# Fitting an antibody to the helix and strand edge of HypA

A protein surface that mixes exposed backbone, greasy side chains and charges poses a chemical problem: a binder must cover the hydrocarbon while replacing the water it strips from polar groups. This site on the hydrogenase maturation factor HypA, from Thermodesulfobacteriota, is such a surface. The structures and binding outcomes that follow are computed predictions, not measurements.

Target: MHEMSLVQNLFEQLRDLAKENRAEKIITVTMSIGPLAGVVVDSFQFGFDVLSAEEPLCSGAELKIEIPPVTFTCTDCGFAMESTEKSLDCCQKCGELFLISSGGDDLILKQVVME

Starting antibody Fv: VH: QVQLQESGPGLVKPSETLSLTCTVSGGSIRSGFYGWGWIRQPPGKGLEWIGSILFGGKTYYNPSLKSRVTISVDTSKNQFSLKMNSMTAADTAVYYCARFWLAFSLFNQRLQIESAAYWGQGTLVTVSS VL: QSALTQPPSVSGAPGQRVAISCTGSSANIGGGNDVHWYQQLPRTAPKLLIYGNSNRPSGVPDRFSGSQSGTSASLVITGLQPEDEADYFCQSWDDSLDAIVFGTGTKVTVL

Predicted complex (target, then binder):
Amino acid sequence: MHEMSLVQNLFEQLRDLAKENRAEKIITVTMSIGPLAGVVVDSFQFGFDVLSAEEPLCSGAELKIEIPPVTFTCTDCGFAMESTEKSLDCCQKCGELFLISSGGDDLILKQVVME
Amino acid sequence: QVQLQESGPGLVKPSETLSLTCTVSGGSIRSGFYGWGWIRQPPGKGLEWIGSILFGGKTYYNPSLKSRVTISVDTSKNQFSLKMNSMTAADTAVYYCARFWLAFSLFNQRLQIESAAYWGQGTLVTVSS
Amino acid sequence: QSALTQPPSVSGAPGQRVAISCTGSSANIGGGNDVHWYQQLPRTAPKLLIYGNSNRPSGVPDRFSGSQSGTSASLVITGLQPEDEADYFCQSWDDSLDAIVFGTGTKVTVL
Repeated sequence: MHEMSLVQNLFEQLRDLAKENRAEKIITVTMSIGPLAGVVVDSFQFGFDVLSAEEPLCSGAELKIEIPPVTFTCTDCGFAMESTEKSLDCCQKCGELFLISSGGDDLILKQVVME
Repeated sequence: QVQLQESGPGLVKPSETLSLTCTVSGGSIRSGFYGWGWIRQPPGKGLEWIGSILFGGKTYYNPSLKSRVTISVDTSKNQFSLKMNSMTAADTAVYYCARFWLAFSLFNQRLQIESAAYWGQGTLVTVSS
Repeated sequence: QSALTQPPSVSGAPGQRVAISCTGSSANIGGGNDVHWYQQLPRTAPKLLIYGNSNRPSGVPDRFSGSQSGTSASLVITGLQPEDEADYFCQSWDDSLDAIVFGTGTKVTVL
């Protein structure tokens, strides 16, 4: 599963972070999952739950997920719209179907609380 | 609520070393995914980032200041510090400490220093004989 | 040191709309790096106003909005109020410098 590999990479980063801070336990992890990142949030959450159960460092850790907005810009009139959805049907100002998207295409570790 | 407070001399002689300390209260300097950094503002001028120290001790410095700046952390005192050598009149400024959010992109495997939501009140450092 | 370019000043009457541009390069804003905005009232520390291009921290009125396109960003203040008279700075990460860069600053005057 694609999300499982991403969670494994996250856990590598968490282990390195904990080592550098001499922490024994991860309490909270906050991820930003862009709507256009190609990541299924429920699958990512599931992968986190599975791998955290096997990792003493992350046992009981809470995963918080943020969904940043995407900016959609109308190709005809230039009107800019923000949404947390993967797409918009059309420009809300002029009805144009072709929109250019920007942002919301990454998977970012934003916050870690550890002890 | 995390609070930051700068301390150090308000007056430094030319060619000497500035030493400032930022004391963190309401939270632990060890407990998160943050950058701890220094920003300065000459009177009537804009903001200039000096540098930041991240988890694990990695430092990032403004390239124009890097040769004379050291930022360090003392976790036992919940403090981080700025040392700046060879001070001149051009270094007269208000110095702020701040806590920066970080972002690590898993796709790009890159770390960036983001916004600072918590700032100290600032301390004026004058360089004068 | 490279800075993000902002107009030195903008002004407007109470209730009007003002916009502040922040122009960078492919190494910072144009590289997909987020833009943050700070408000600095006279003789105070800067206060985070907008983060991640368009997000408002708790307590920031919705008349403040941010956007990013290409190598530039914009802060818009609608319904301008007397208390909005301040200096405004943008910020981004610069990939080529491995450094934070601030904008040159914009003084907003309420007429």

Numbering is sequential along each chain. Binder residues are marked VH, and unmarked residues belong to the target. The starting contacts come from VH, with none assigned to VL. CDR-H1 and CDR-H3 pair with target backbone at Val112, Leu109 and Leu107, while CDR-H2 rests on a neighbouring helix. Each trial is compared with the reference, the best design so far.

## Gln111 and the neighbouring helix

Trial 1. With the reference as the baseline, VH W101H sharply lowers predicted affinity. VH Trp101, in CDR-H3, packs against Gln111 on the target strand, whereas the histidine variant finds no reliable pose. The smaller, more polar ring may cover this spot poorly, but no new contacts are available to test that idea.

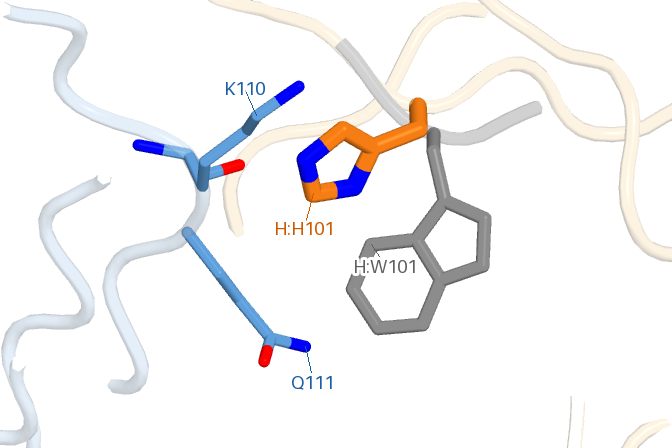
VH W101H beside target Lys110 and Gln111, with the old side chain gray, the new one orange and target residues blue. These views use one predicted model apiece and draw its polar contacts as dashes; the text follows the consensus of the predictions, so the two can differ.

Trial 2. The VH F55M/W101H variant is predicted to bind far more loosely. It docks differently: VH His101 hydrogen-bonds to Glu115, and VH Met55, in CDR-H2, finds no lasting partner where phenylalanine covered Leu17 and Glu20. The histidine alone could account for the loss.

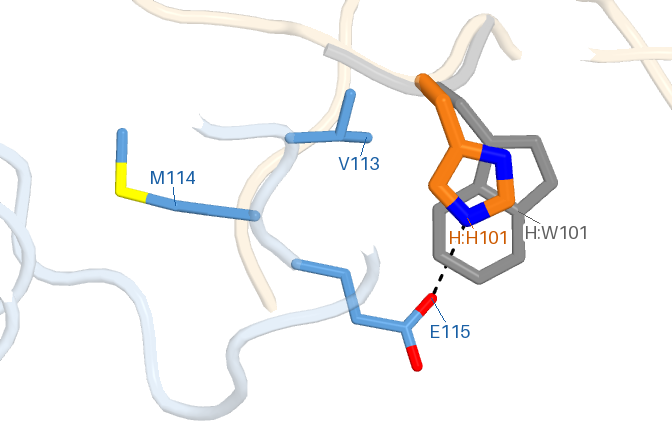
VH W101H near target Val113, Met114 and Glu115, with the old binder laid onto the new pose.

Trial 3. Introduced together, VH F55M/N108R improve predicted binding. The flexible VH Met55 trades Leu17 and Glu20 for Asn21. In CDR-H3, VH Asn108 only grazes Asp106, but the longer, positive arginine forms a salt bridge with it. That pairing plausibly helps, though neither swap is isolated. Both enter the reference.

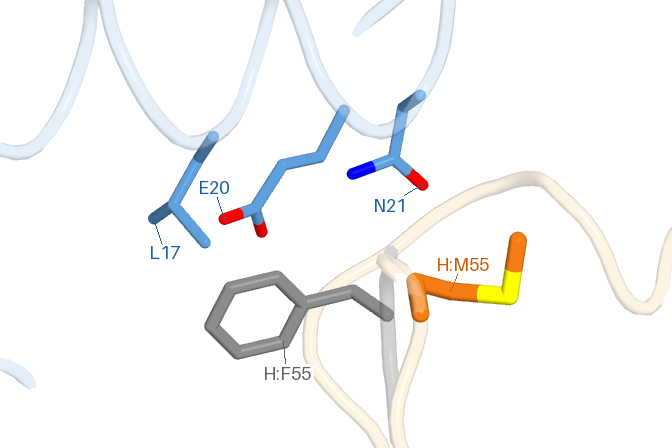
VH F55M beside target Leu17, Glu20 and Asn21.

## Around CDR-H1

Trial 4. Against this reference, VH G32R/Y34N greatly lowers predicted affinity. VH Gly32 lightly touches Asn21, Val112 and Met114, and VH Tyr34 hydrogen-bonds to Gln111. The variant has no dependable pose. Arginine may crowd the junction of helix and strand, or asparagine may be too short to replace tyrosine.

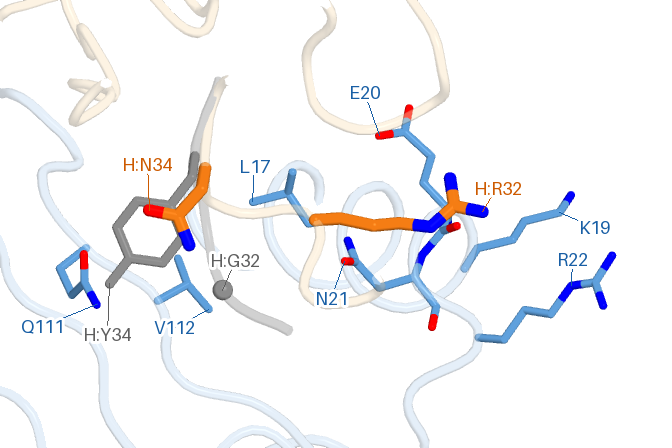
VH G32R/Y34N laid onto the earlier pose, near target Leu17, Asn21, Gln111 and Val112.

Trial 5. VH W101H, now on the updated reference, is again predicted to bind far more loosely. The tryptophan's packing on Gln111 gives way to an uncertain pose, so the swaps carried forward do not rescue histidine.

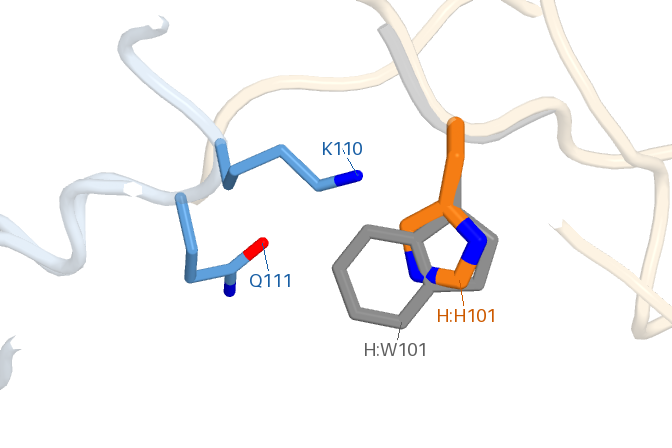
VH W101H laid onto the earlier pose, beside target Lys110 and Gln111.

Trial 6. VH R30M has essentially no effect on predicted binding. VH Arg30 hydrogen-bonds to the backbone of Asn21 but sits near the like charge of Arg22. Methionine gives up both the bond and the repulsion and packs against Asn21, so gains and losses may cancel. The reference keeps arginine.

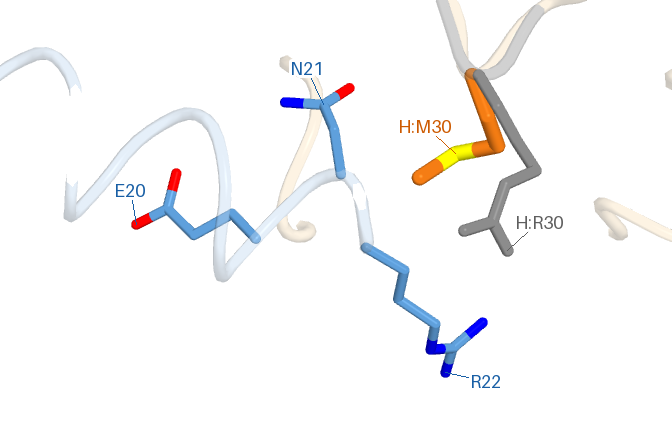
VH R30M near target Glu20, Asn21 and Arg22.

## The loops along the strand edge

Trial 7. Relative to the reference, VH F104M/S105H lowers predicted affinity. VH Met104 keeps the backbone bond to Leu109 but lacks phenylalanine's packing on Gln13. VH His105 leans on Ile108 instead of making serine's hydrogen bond to Asp106. Although VH Phe107 gains a backbone bond to Asp106, VH Leu106 leaves Leu10 and Met31, and VH Gln109 loses its bond to Asn9. CDR-H3 seems to loosen from the helix.

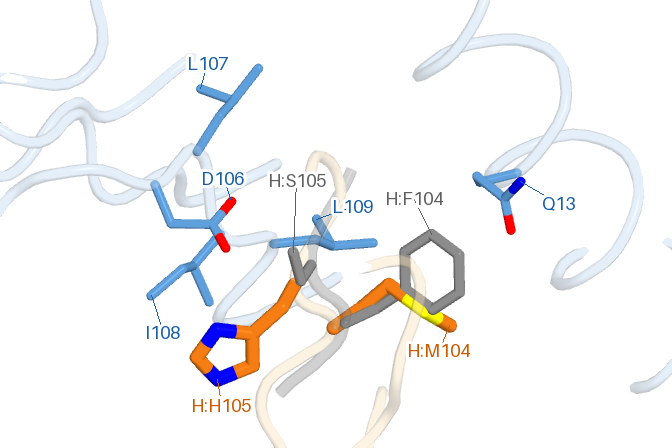
VH F104M/S105H with target Gln13, Asp106, Ile108 and Leu109.

Trial 8. The VH S31G/F107I variant is predicted to bind more tightly. Where VH Ser31 only brushes Asn21, glycine makes a backbone hydrogen bond, perhaps because it can adopt angles that other residues find awkward. VH Ile107 keeps Asp106 and Leu107 but gives up phenylalanine's reach to Leu6 and Ala37. VH Arg108 also gains a salt bridge to Asp105. The credit cannot be divided here, and both swaps join the reference.

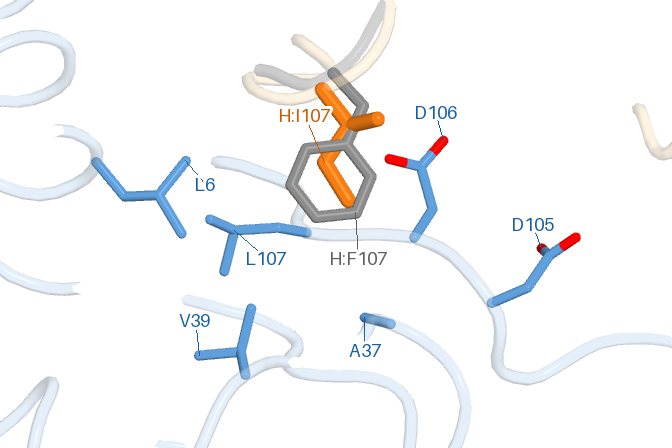
VH F107I among target Leu6, Ala37, Asp105, Asp106 and Leu107.

Trial 9. In this binder, VH G32A/F33Y severely impairs predicted binding. VH Phe33 packs against Leu17, Leu109, Lys110 and Val112, with VH Gly32 close alongside, and the variant yields no trustworthy pose. Tyrosine may bury a hydroxyl in largely nonpolar surroundings, or alanine may disturb the loop.

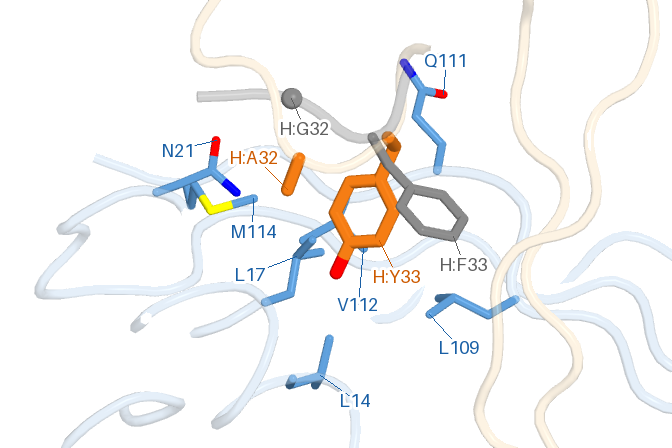
VH G32A/F33Y laid onto the earlier pose, near target Leu17, Asn21, Leu109 and Val112.

Trial 10. VH W101E/I107F keeps predicted affinity near baseline. VH Glu101 scarcely meets Gln111. The restored VH Phe107 adds Leu6, Ala37 and Val39 to isoleucine's contacts, while VH Arg108 loses Asp105. The swaps may offset each other, but tryptophan is evidently dispensable in this setting. Lost ring area therefore cannot fully explain the histidine results, and the contacts leave that difference open. The reference stands.

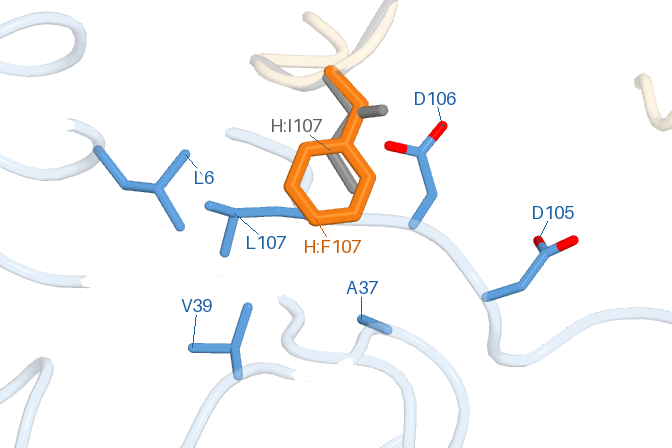
VH I107F among target Leu6, Ala37, Val39, Asp106 and Leu107.

Trial 11. The VH F104A variant is predicted to bind much more loosely. The backbone bond to Leu109 survives, but packing on Gln13 disappears, as does the bond from VH Gln109 to Asn9. This lone swap shows that the side chain matters. Methionine misses the same contacts, suggesting that the broad, rigid ring braces the loop against the helix.

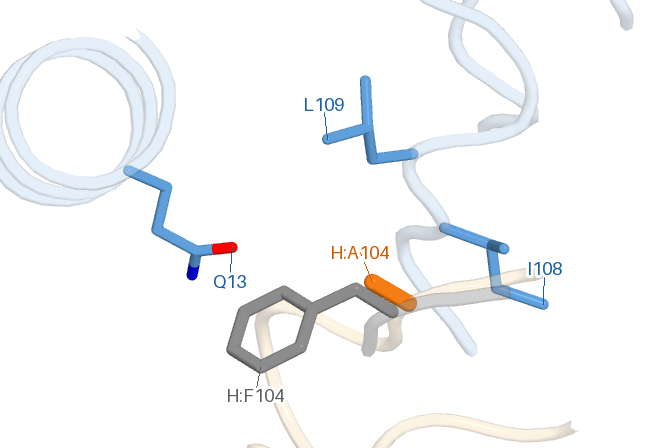
VH F104A beside target Gln13, Ile108 and Leu109.

## Ile108 and the flanks of the site

Trial 12. On its own, VH Q112W improves predicted binding. VH Gln112, in CDR-H3, has no consistent partner, whereas tryptophan reaches Ile108. Covering this hydrophobic side chain with a large ring probably supplies the gain. Elsewhere, VH Arg108 loses Asp105, and VH Arg30 packs against Arg22 despite their like charges. The swap enters the reference.

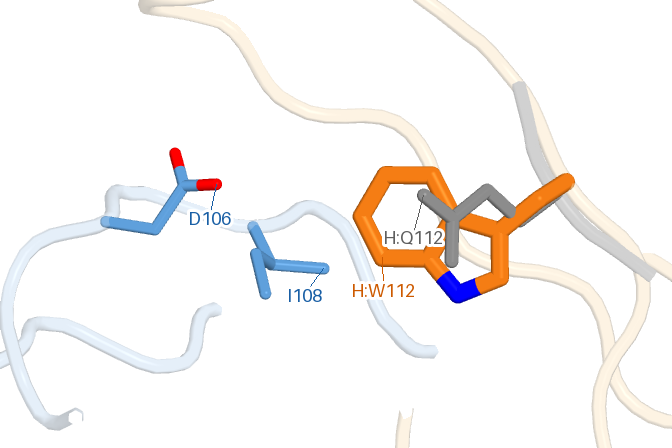
VH Q112W near target Asp106 and Ile108.

Trial 13. Compared with that reference, VH G31S/K58I lowers predicted affinity. VH Gly31 makes backbone hydrogen bonds to Asn21 and Met114, which serine merely grazes, and VH Arg30 stops packing on Arg22. VH position 58, in CDR-H2, holds no stable contact as lysine or isoleucine. Losing glycine is thus the likelier cause, though it is not isolated.

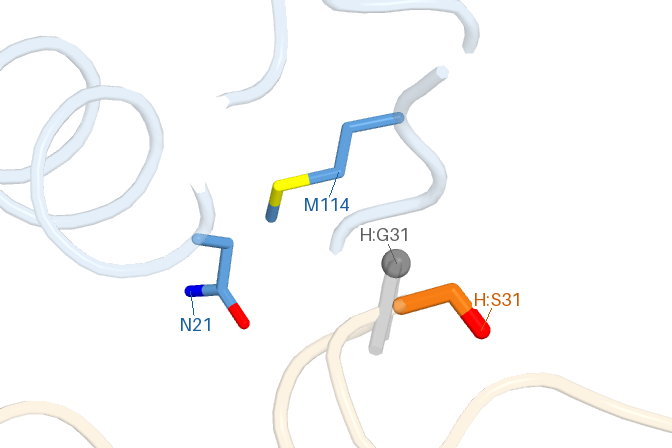
VH G31S beside target Asn21 and Met114.

Trial 14. The VH S105Q/R108Q variant is predicted to bind far more loosely. VH Ser105 and VH Arg108 both hold Asp106, by hydrogen bond and salt bridge, and neither glutamine finds a partner. Packing also lapses between VH Met55 and Asn21, VH Leu106 and Met31, and VH Ile107 and Asp106. Polarity alone seems insufficient, and length and charge probably count too.

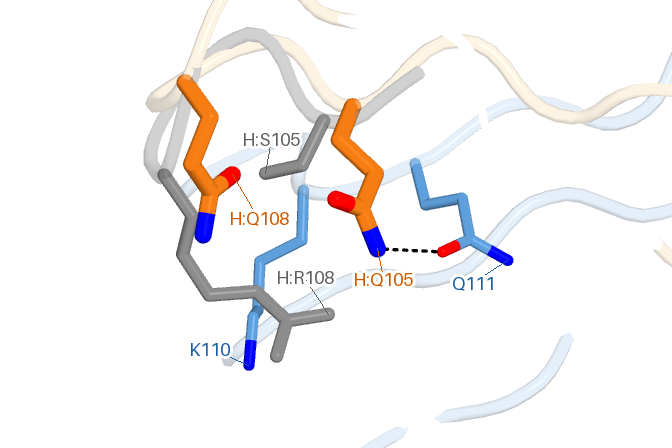
VH S105Q/R108Q near target Lys110 and Gln111, with the old binder laid onto the new pose.

Trial 15. Together, VH G32R/S105R severely impair predicted binding. No convincing pose replaces the light contacts of VH Gly32 or the bond from VH Ser105 to Asp106. A nearby acid does not guarantee that arginine fits, although either bulky replacement could be responsible.

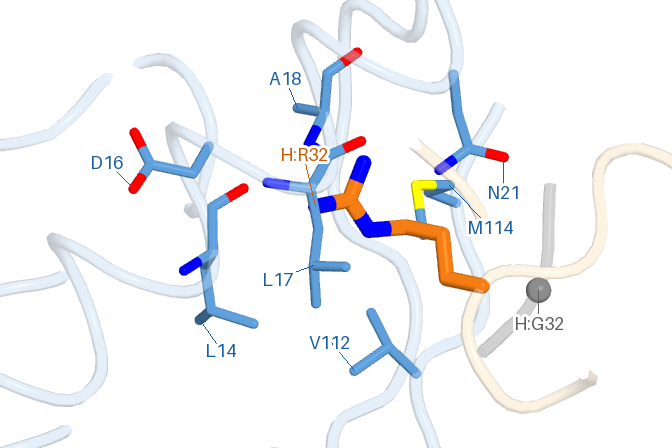
VH G32R laid onto the earlier pose, near target Leu17, Asn21, Val112 and Met114.

Trial 16. Against the reference, VH G32D/L106I lowers predicted affinity. VH Asp32 keeps glycine's glancing contacts and adds Val113, so a side chain can fit here. VH Ile106 retains Leu10 and the backbone bond and packing with Leu107, but loses Asn9 and Met31. VH Gln109 also releases Asn9. Isoleucine branches nearer the backbone and may reach less deeply than leucine, though aspartate could share the blame.

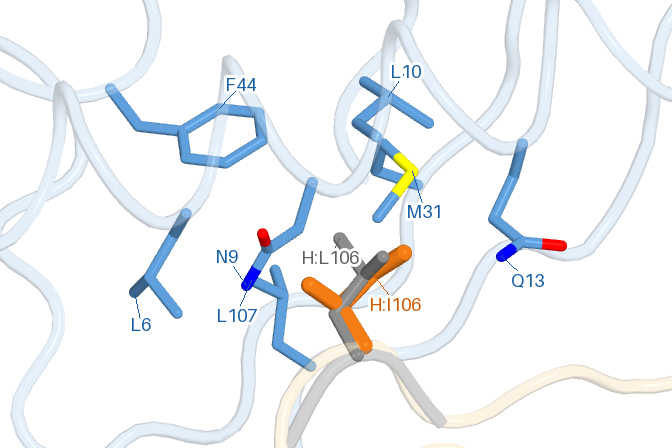
VH L106I among target Asn9, Leu10, Met31 and Leu107.

## The assembled interface

The best design is the one from trial 12, carrying VH S31G/F55M/F107I/N108R/Q112W. It is predicted to bind far more tightly than the start, with a confidently modelled interface.

Final sequence: VH: QVQLQESGPGLVKPSETLSLTCTVSGGSIRGGFYGWGWIRQPPGKGLEWIGSILMGGKTYYNPSLKSRVTISVDTSKNQFSLKMNSMTAADTAVYYCARFWLAFSLIRQRLWIESAAYWGQGTLVTVSS VL: QSALTQPPSVSGAPGQRVAISCTGSSANIGGGNDVHWYQQLPRTAPKLLIYGNSNRPSGVPDRFSGSQSGTSASLVITGLQPEDEADYFCQSWDDSLDAIVFGTGTKVTVL

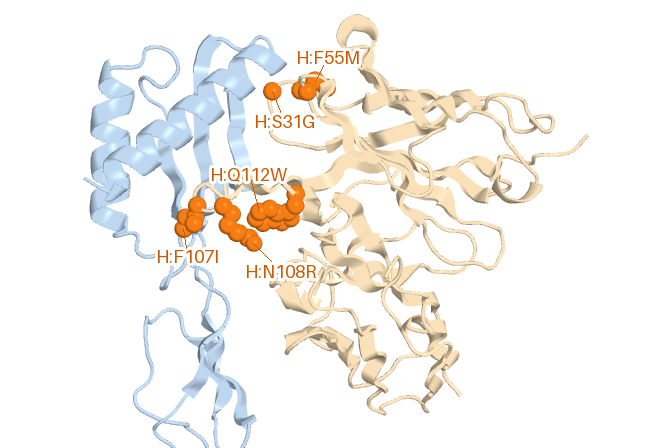
The whole final complex, with the target pale blue, the binder pale orange and side chains that differ from the start as orange spheres.

The predictions favor a binder that pairs with the target's backbone and packs around those bonds. VH Phe104 and VH Leu106 bond to Leu109 and Leu107, while the ring covers Gln13 and the leucine reaches Leu10 and Met31. Designs that keep VH Gln109 on Asn9 tend to fare better. In CDR-H1, flexible VH Gly31 bonds to Asn21 and Met114, and nonpolar VH Phe33 lies against Leu17 and Val112.

At the flanks, the predictions favor small, polar VH Ser105 and positive VH Arg108 for Asp106, and a large aromatic at VH 112 for Ile108. VH 30, 55 and 107 appear more tolerant. The choices to avoid are histidine at VH 101, where tryptophan covers Gln111, and a trimmed side chain at VH 104. Replacing VH Gly32 or enlarging VH Ser105 also accompanies weaker predicted binding every time, although always alongside another swap.